# Mutating a nanobody against the toxin RelE

The target is the addiction module toxin RelE from Hyphomicrobiales.

Target sequence: MPRLVLSRQAARFLEALPTKQARQIAEKIAALAENPDAPASEPLRGYAPMRRLKAGEFRIVFVVEQDVLEIRLIGKRNDDEIYKALARALRK

Starting nanobody, numbered sequentially along the chain: QVQLQESGGGLVQPGGSLRLSCAASGDISRIFYVGWYRQSPGKQRELVATIFMGGTTNHVYSVKGRFTISRENAKNAWYLQMNSLKPEDTGVYYCHALTLSARESWGQGTQVTVSS

Structure prediction before any mutation:
Amino acid sequence: MPRLVLSRQAARFLEALPTKQARQIAEKIAALAENPDAPASEPLRGYAPMRRLKAGEFRIVFVVEQDVLEIRLIGKRNDDEIYKALARALRK
Amino acid sequence: QVQLQESGGGLVQPGGSLRLSCAASGDISRIFYVGWYRQSPGKQRELVATIFMGGTTNHVYSVKGRFTISRENAKNAWYLQMNSLKPEDTGVYYCHALTLSARESWGQGTQVTVSS
């Protein structure tokens, strides 16, 4: 079971959500922490080793490395902001 | 800021039981998860169990079926019920909280000693 880390963006996103929606995302992250290789996640094309997980209308971008699960980005489905933020953070 | 205080540790014989408590104070309204960690002499601190704000719990393999993490919302408290204790469970047990603003808090720890 890896140690969980929230990025600044992920934390701000969760903090702004109503508690019910934050709980929905928390449940998906709990399942991910139990089994980081769960088939429900998929590689984030072009951004290895990052993966993406669907959580209702939300998308969770994460990475697992050396017993740490880092939640890198959280956003809404079809939200250009998550892809723009990802491109800025990963520019290289 | 969240302050955490553990209690309930002690000396117990193999096969015995203990219940650890973690009381939280301060800005506790948006705790994302609480975890119990333990540290045996000469080893690194390791995760034992977690409970997320939605109520889902996870336990590490070595304690499944013996330990149970739980919460009591009315008291702002979390518990680790420890049954069928073994000498290898000996260590200092720490309560850990992560908030929705990504702030972490640790308690001071409580000693659990399992010895015949």
């Amino acid at each position: 079971m890896p140690r969980l880390v929230l990025s600044r963006q992920a934390a701000r996103f969760l903090e702004a959500l109503p508690t019910k929606q934050a709980r929905q995302i928390a449940e998906k992250i709990a399942a991910l922490a139990e089994n980081p290789d769960a088939p429900a996640s998929e590689p984030l094309r072009g951004y290895a080793p990052m993966r993406r997980l669907k959580a209702g209308e939300f998308r969770i971008v994460f990475v697992v490395e050396q017993d740490v699960l880092e939640i890198r980005l959280i956003g809404k489905r079809n939200d250009d902001e998550i892809y723009k933020a990802l491109a800025r953070a990963l520019r290289k | 800021q969240v302050q955490l205080q553990e209690s309930g540790g002690g000396l117990v014989q193999p096969g015995g039981s203990l219940r650890l408590s973690c009381a939280a104070s301060g800005d506790i309204s948006r705790i994302f998860y609480v975890g119990w960690y333990r540290q045996s002499p000469g080893k690194q601190r390791e995760l034992v169990a977690t409970i997320f704000m939605g109520g889902t719990t996870n336990h590490v393999y070595s304690v499944k079926g013996r330990f149970t993490i739980s919460r009591e919302n009315a008291k702002n408290a979390w518990y680790l019920q420890m049954n069928s204790l073994k000498p290898e469970d000996t260590g200092v047990y720490y309560c850990h909280a992560l908030t929705l603003s990504a702030r972490e808090s640790w308690g001071q720890g409580t000693q659990v000693t399992v010895s015949s």

All structures and binding outcomes here come from computation rather than measurement.

## Round 1: Ser101Gly

Ser101Gly improves predicted binding over the starting nanobody and becomes the incumbent, the design that later mutations build on until one beats it. Serine and glycine at this CDR3 position both only graze RelE's Ala11 and Glu15.

Elsewhere, binder Phe52, Leu100 and Ala102 gain packing against target Ile29, Ala22 and Leu6, respectively, while binder Gly55 and Thr56 lose backbone hydrogen bonds to target Glu27. Glycine's flexibility may let the loop settle against nonpolar surface.

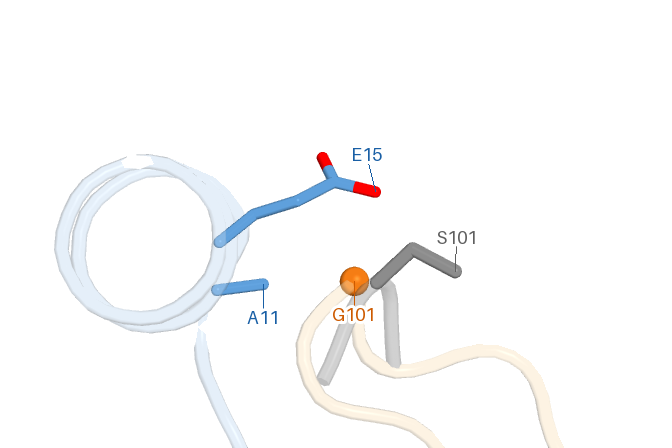
Ser101Gly near Ala11 and Glu15, with the old side chain gray, the new one orange and target residues blue. These views use one predicted model apiece and draw its polar contacts as dashes; the description keeps to bonds found in a majority of the models.

## Round 2: Met53Ile and Thr99Ser

Met53Ile with Thr99Ser renders the nanobody a weaker predicted binder. In CDR2, Met53 lies across RelE's helical Ala22, Arg23 and Ala26, whereas the shorter, branched isoleucine reaches only Arg23. Binder Ala102 also leaves target Leu6. Position 99 in CDR3 makes no steady contact either way, but could still contribute.

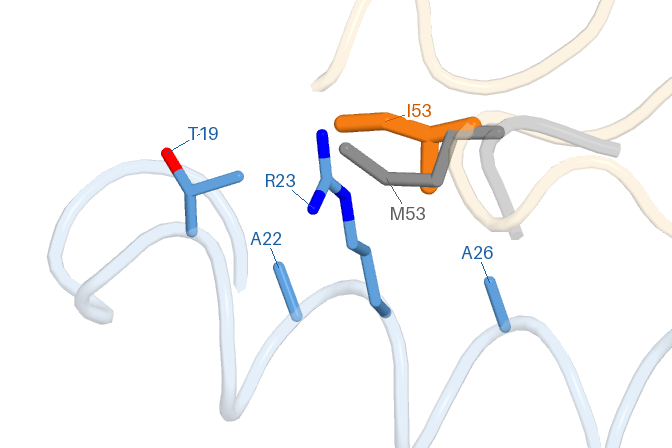
Met53Ile beside target Thr19, Ala22, Arg23 and Ala26.

## Round 3: Gly54Tyr and Gly55His

Built from the incumbent, the Gly54Tyr and Gly55His variant is predicted to be much the weaker binder. These CDR2 glycines skim target Glu27, with Gly54 also near target Arg23. The variant cannot be placed reliably; perhaps the turn needs glycine's backbone freedom or lacks room for rings.

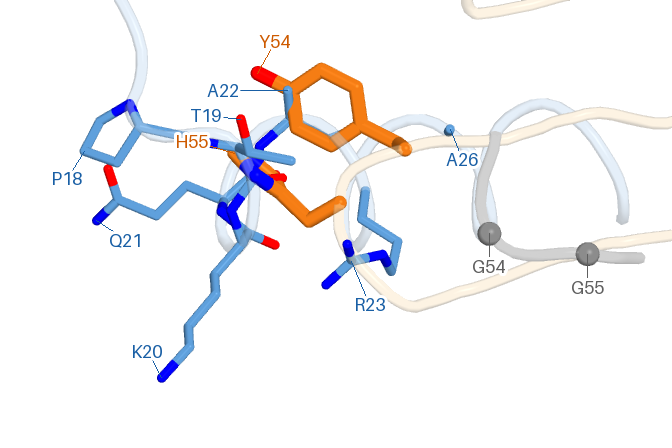
Gly54Tyr and Gly55His laid onto the incumbent's pose, with target Thr19, Ala22, Arg23 and Ala26.

## Round 4: Met53Glu and His59Met

Met53Glu with His59Met is expected to leave the nanobody far less able to bind. No dependable binding geometry emerges. Glutamate would put a charge where Met53 covers RelE's Ala22 and Ala26, plausibly costly despite target Arg23 nearby. Binder His59 only brushes target Met1, though its replacement may matter too.

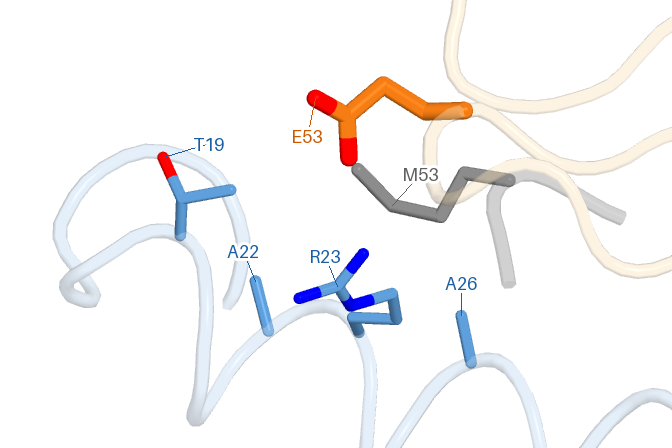
Met53Glu among target Thr19, Ala22, Arg23 and Ala26.

## Round 5: Arg30Leu and His59Phe

In predicted binding, Arg30Leu with His59Phe is a large step backward. Arg30 in CDR1 hydrogen-bonds to the backbone of RelE's Glu15 and Leu17. Leucine's side chain has no donor and merely grazes Glu15, a likely cause. Binder position 59 stays marginal against target Met1, while binder Leu100 and Ala102 lose target Ala22 and Leu6, respectively.

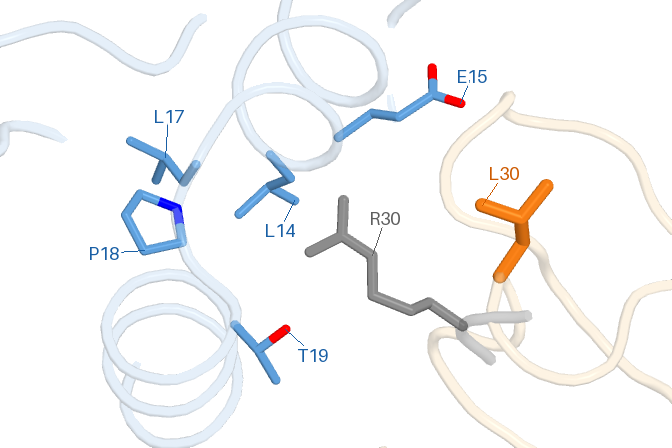
Arg30Leu near target Leu14, Glu15, Leu17 and Thr19.

## Round 6: Phe32His and Gly101Tyr

With Phe32His and Gly101Tyr, predicted binding weakens sharply, and the complex is too uncertain to interpret. Phe32 in CDR1 covers RelE's Leu4, Leu14, Ala26 and Ile29, a greasy patch that may suit polar histidine poorly. Tyrosine could also crowd CDR3.

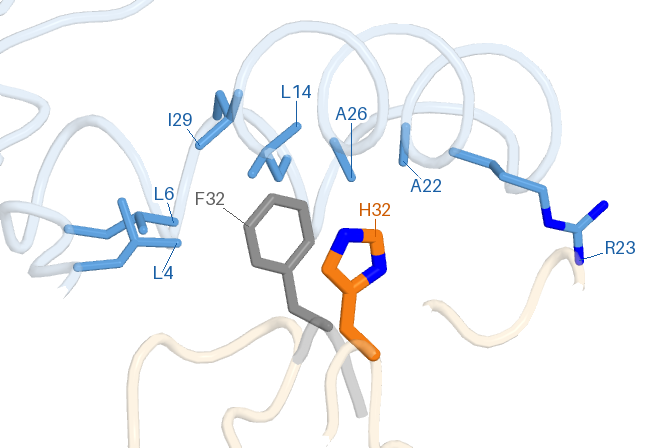
Phe32His facing target Leu4, Leu6, Leu14, Ala26 and Ile29.

## Round 7: Met53Ile and Leu100Ile

Met53Ile with Leu100Ile makes modelled binding far weaker. Binder Ile53 again keeps only target Arg23. In CDR3, Ile100 retains target Leu14 but trades Ala22 for Glu15, so neither mutated residue covers Ala22. Binder Ala102 loses target Leu6, and a new hydrogen bond from binder Arg30 to target Leu14's backbone apparently cannot compensate.

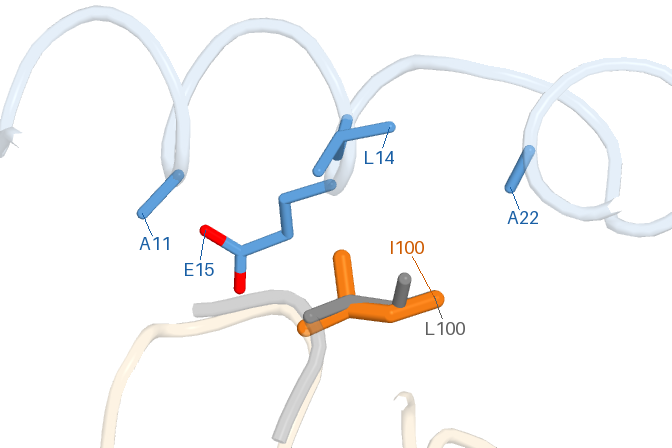
Leu100Ile beside target Ala11, Leu14, Glu15 and Ala22.

## Round 8: Asn58Phe

Made from the incumbent, the Asn58Phe variant is the weaker predicted binder. Asn58 in CDR2 rests against RelE's Met1 and Glu34 and hydrogen-bonds to Glu34; phenylalanine keeps only Met1.

Binder Thr50 and Phe52 pick up target Met1 as binder Val60 releases it, Phe52 leaves target Ile29, and binder Arg30 gains a bond to target Leu14's backbone. The polar contact seems worth more than the rearranged packing.

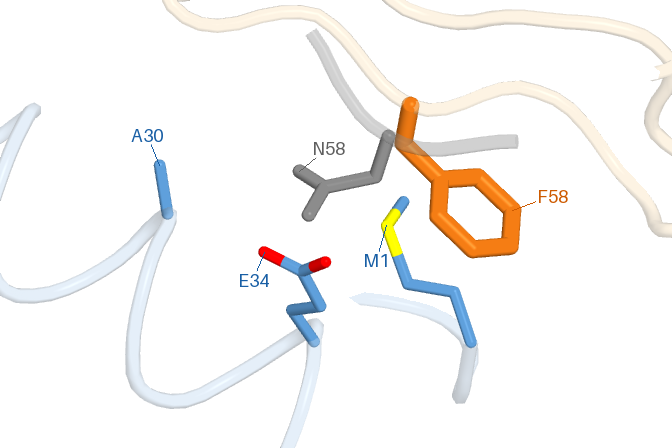
Asn58Phe with target Met1, Ala30 and Glu34.

## Round 9: Gly54Arg and Ala102Trp

Gly54Arg with Ala102Trp is predicted to leave the nanobody much less able to bind, with no trustworthy placement. Tryptophan may be too large where Ala102 meets RelE's strand residue Leu6. Binder Arg54 would sit near both target Glu27 and Arg23, so its charge could attract or repel.

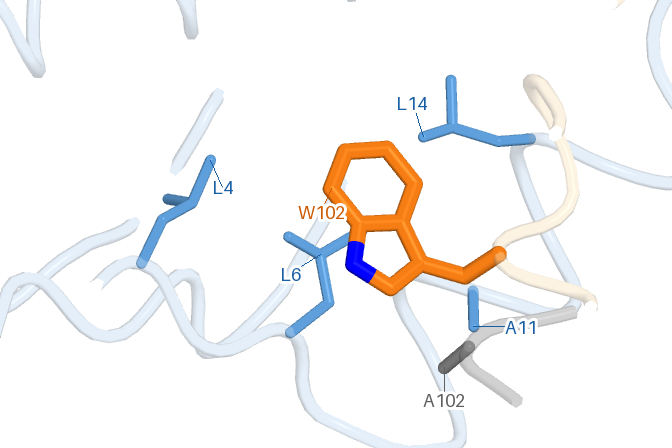
Ala102Trp near target Leu4, Leu6, Ala11 and Leu14.

## Round 10: Phe52Arg and Ala102Gly

For computed binding, Phe52Arg with Ala102Gly is a step back. Phe52 in CDR2 contacts RelE's Leu4, Ile29 and Ala30. Arginine instead lies along target Glu27, Ala30 and Ala31, forming salt bridges with Glu27 and Glu34. Binder Gly102 only skims target Leu6 and Ala11.

The nanobody shifts: its Tyr33 reaches target Ala30, its Tyr37 meets target Arg3, and its Glu104 forms a salt bridge with that arginine. Meanwhile, binder Phe32 loses target Leu14 and Ile29, and binder Arg30 loses its bond to target Glu15. Salt bridges apparently do not repay the lost nonpolar packing.

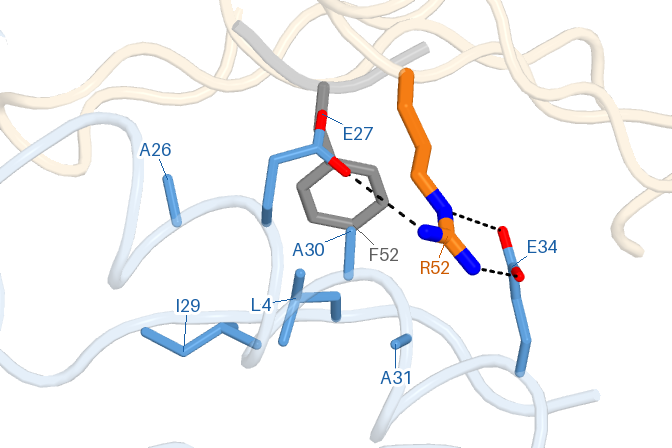
Phe52Arg among target Leu4, Glu27, Ile29, Ala30 and Glu34.

## Round 11: Gly55Ala and Ala102Trp

With Gly55Ala and Ala102Trp, predicted binding falls far below the incumbent's, and the new contacts are uncertain. A second setback with tryptophan suggests crowding at target Leu6, but both variants also replace a CDR2 glycine near target Glu27.

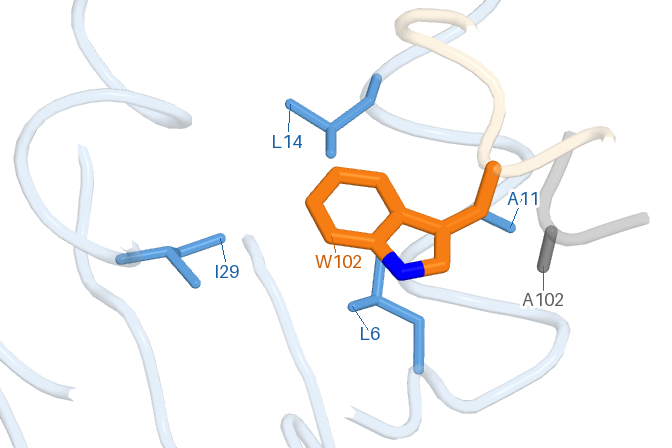
Ala102Trp beside target Leu6, Ala11, Leu14 and Ile29.

## Round 12: Phe52Arg and Gly101Asp

Phe52Arg with Gly101Asp renders the nanobody a far poorer predicted binder, without a credible docking arrangement. Arginine removes the ring from RelE's Leu4, Ile29 and Ala30, while aspartate may restrict CDR3 and repel target Glu15.

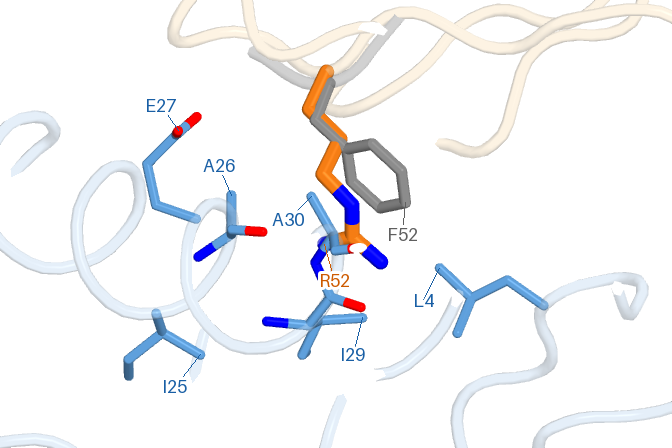
Phe52Arg laid onto the incumbent's pose, with target Leu4, Glu27, Ile29 and Ala30.

## Round 13: Phe52Asn and Thr56Glu

The Phe52Asn and Thr56Glu variant is computed to bind far more weakly than the incumbent, and its orientation is unresolved. Thr56 in CDR2 hydrogen-bonds to RelE's Glu27 and touches its Ala30, so glutamate would probably face a like charge. Asparagine also gives up Phe52's nonpolar surface.

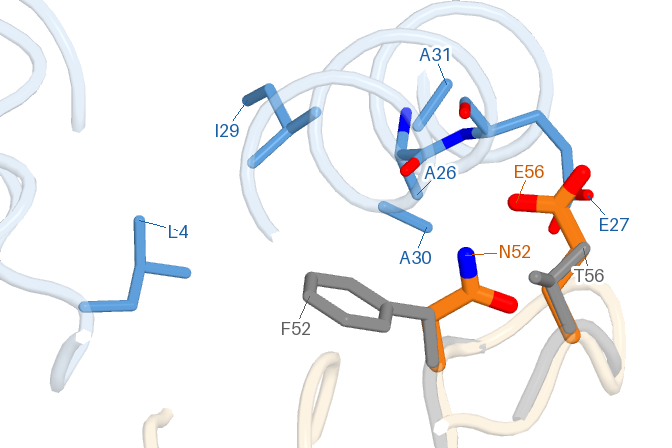
Phe52Asn and Thr56Glu overlaid on the incumbent's pose, near target Leu4, Glu27, Ile29 and Ala30.

## Round 14: Phe32Leu and Phe52Tyr

Phe32Leu with Phe52Tyr is expected to leave the nanobody better able to bind, and both join Ser101Gly in the incumbent. Binder Leu32 keeps target Ala26 and exchanges Leu4, Leu14 and Ile29 for Leu6. Binder Tyr52 retains only target Ala30, and binder Gly54 gains a backbone hydrogen bond to target Glu27.

Position 32 stays hydrophobic and 52 aromatic, but the sparser packing does not readily explain the gain, and neither mutation can be credited alone.

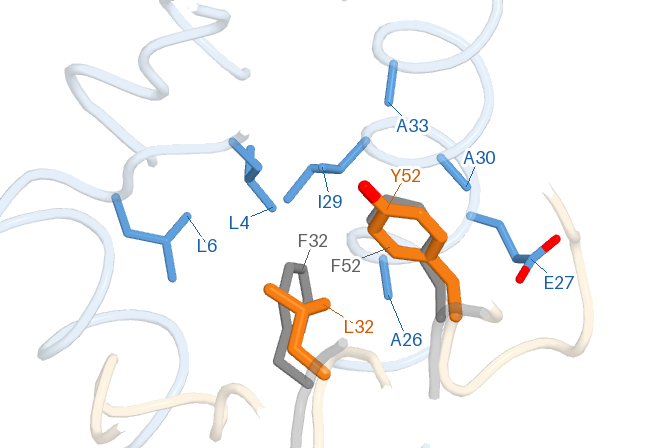
Phe32Leu and Phe52Tyr facing target Leu4, Leu6, Ala26, Ile29 and Ala30.

## Round 15: Asn58Trp and Thr99Ser

In modelled binding, Asn58Trp with Thr99Ser is a major step back from the new incumbent. Tryptophan contacts RelE's Met1 and Glu34 just as asparagine does, while serine loses Thr99's faint touch on target Leu6. These small contact differences do not explain the drop.

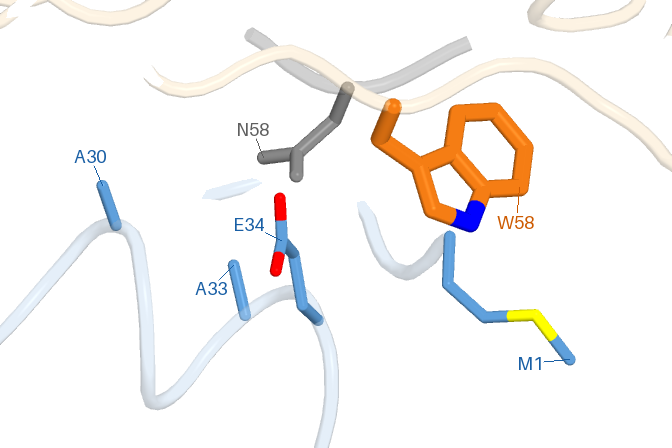
Asn58Trp near target Met1, Ala30, Ala33 and Glu34.

## Round 16: Leu32Gly and Asn58His

With Leu32Gly and Asn58His, predicted binding is greatly weakened, leaving no well-defined complex. Glycine removes the side chain covering RelE's Leu6 and Ala26, probably opening a gap. Histidine may also fit less well than asparagine beside target Met1 and Glu34.

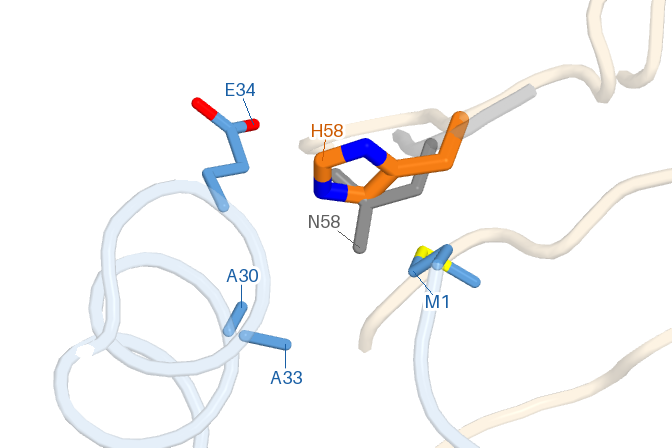
Asn58His beside target Met1, Ala30, Ala33 and Glu34.

## Round 17: Thr99Ser

Thr99Ser alone makes the nanobody a much weaker predicted binder. Only a glancing contact with RelE's Leu6 disappears, so threonine's branched side chain may instead be supporting the shape of CDR3. This mutation could account for round 15 without any harm from Asn58Trp.

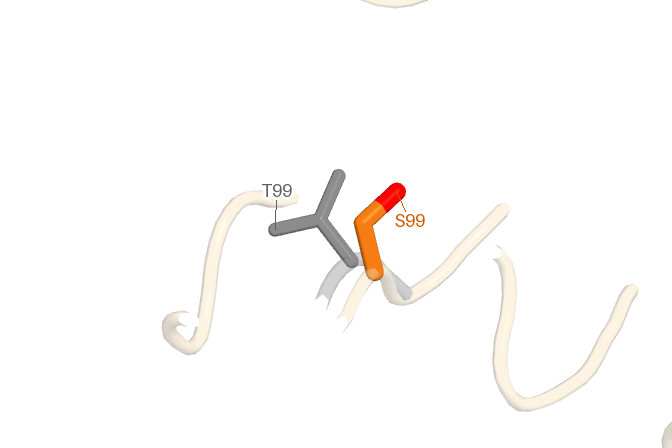
Thr99Ser, with no target residue close enough to draw.

## Round 18: Met53Ile and Thr56Ser

Built on the incumbent, the Met53Ile and Thr56Ser variant is by far the weaker predicted binder, and its contacts cannot be assigned. Isoleucine may again lack Met53's reach, which here spans RelE's Arg23 and Ala26. Serine keeps a hydroxyl for target Glu27 but lacks a methyl to offer target Ala30.

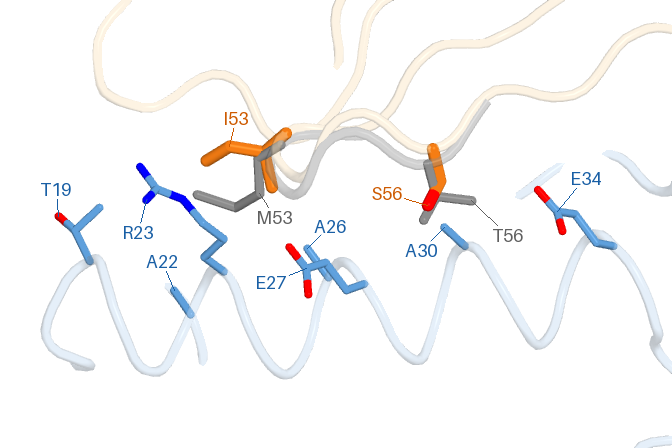
Met53Ile and Thr56Ser along target Ala22, Arg23, Ala26, Glu27 and Ala30.

## Round 19: Ile31Phe and Ala102Gly

In predicted binding, Ile31Phe with Ala102Gly is an improvement, and both are kept. Position 31 in CDR1 has no lasting contact with RelE before or after. Glycine replaces Ala102's packing against target Leu6 with light touches on Leu6 and Ala11. The contacts do not explain the gain; either mutation might adjust loop shape.

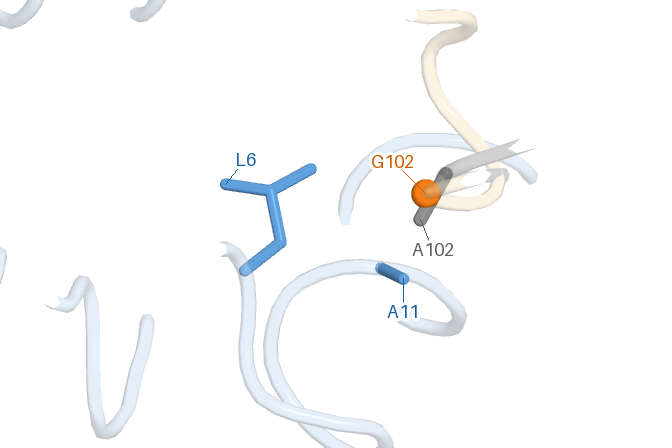
Ala102Gly near target Leu6 and Ala11.

## What RelE wants from a binder

The best design carries Ile31Phe, Phe32Leu, Phe52Tyr, Ser101Gly and Ala102Gly, and is predicted to bind far better than the start, with a confidently modelled interface.

Final sequence: QVQLQESGGGLVQPGGSLRLSCAASGDISRFLYVGWYRQSPGKQRELVATIYMGGTTNHVYSVKGRFTISRENAKNAWYLQMNSLKPEDTGVYYCHALTLGGRESWGQGTQVTVSS

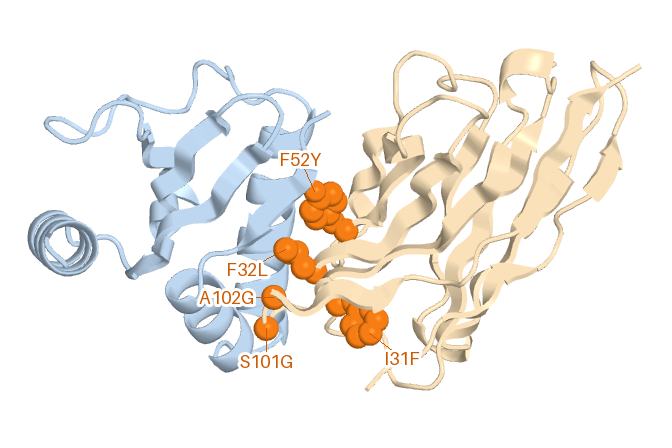
The final complex, with RelE pale blue, the nanobody pale orange and side chains that differ from the start as orange spheres.

The predictions favor nonpolar cover for RelE's strand and helices. Binder Leu32 covers target Leu6 and Ala26, aromatic Tyr52 meets target Ile29 and Ala30, and unbranched Met53 spans target Thr19, Ala22, Arg23 and Ala26. Binder Tyr33 and Leu98 cover target Leu4, Leu47 meets target Met1, and Leu100 rests on target Leu14 and Ala22.

Around that core, they favor polar partners: binder Arg30 for target Thr19 and the backbone of Glu15 and Leu17; binder Thr56 and the Gly54 and Gly55 backbone for target Glu27; and binder Asn58 and Lys64 around target Glu34. In CDR3, they favor threonine at 99, glycine at 101 and a small residue at 102.

The clearest binder mutations to avoid are Asn58Phe and Thr99Ser, each tested alone. Paired mutations argue more tentatively against charge at 52, 53 or 56, isoleucine at 53, bulk at 54, 55, 101 or 102, and losing either Arg30 or the hydrophobic side chain at 32.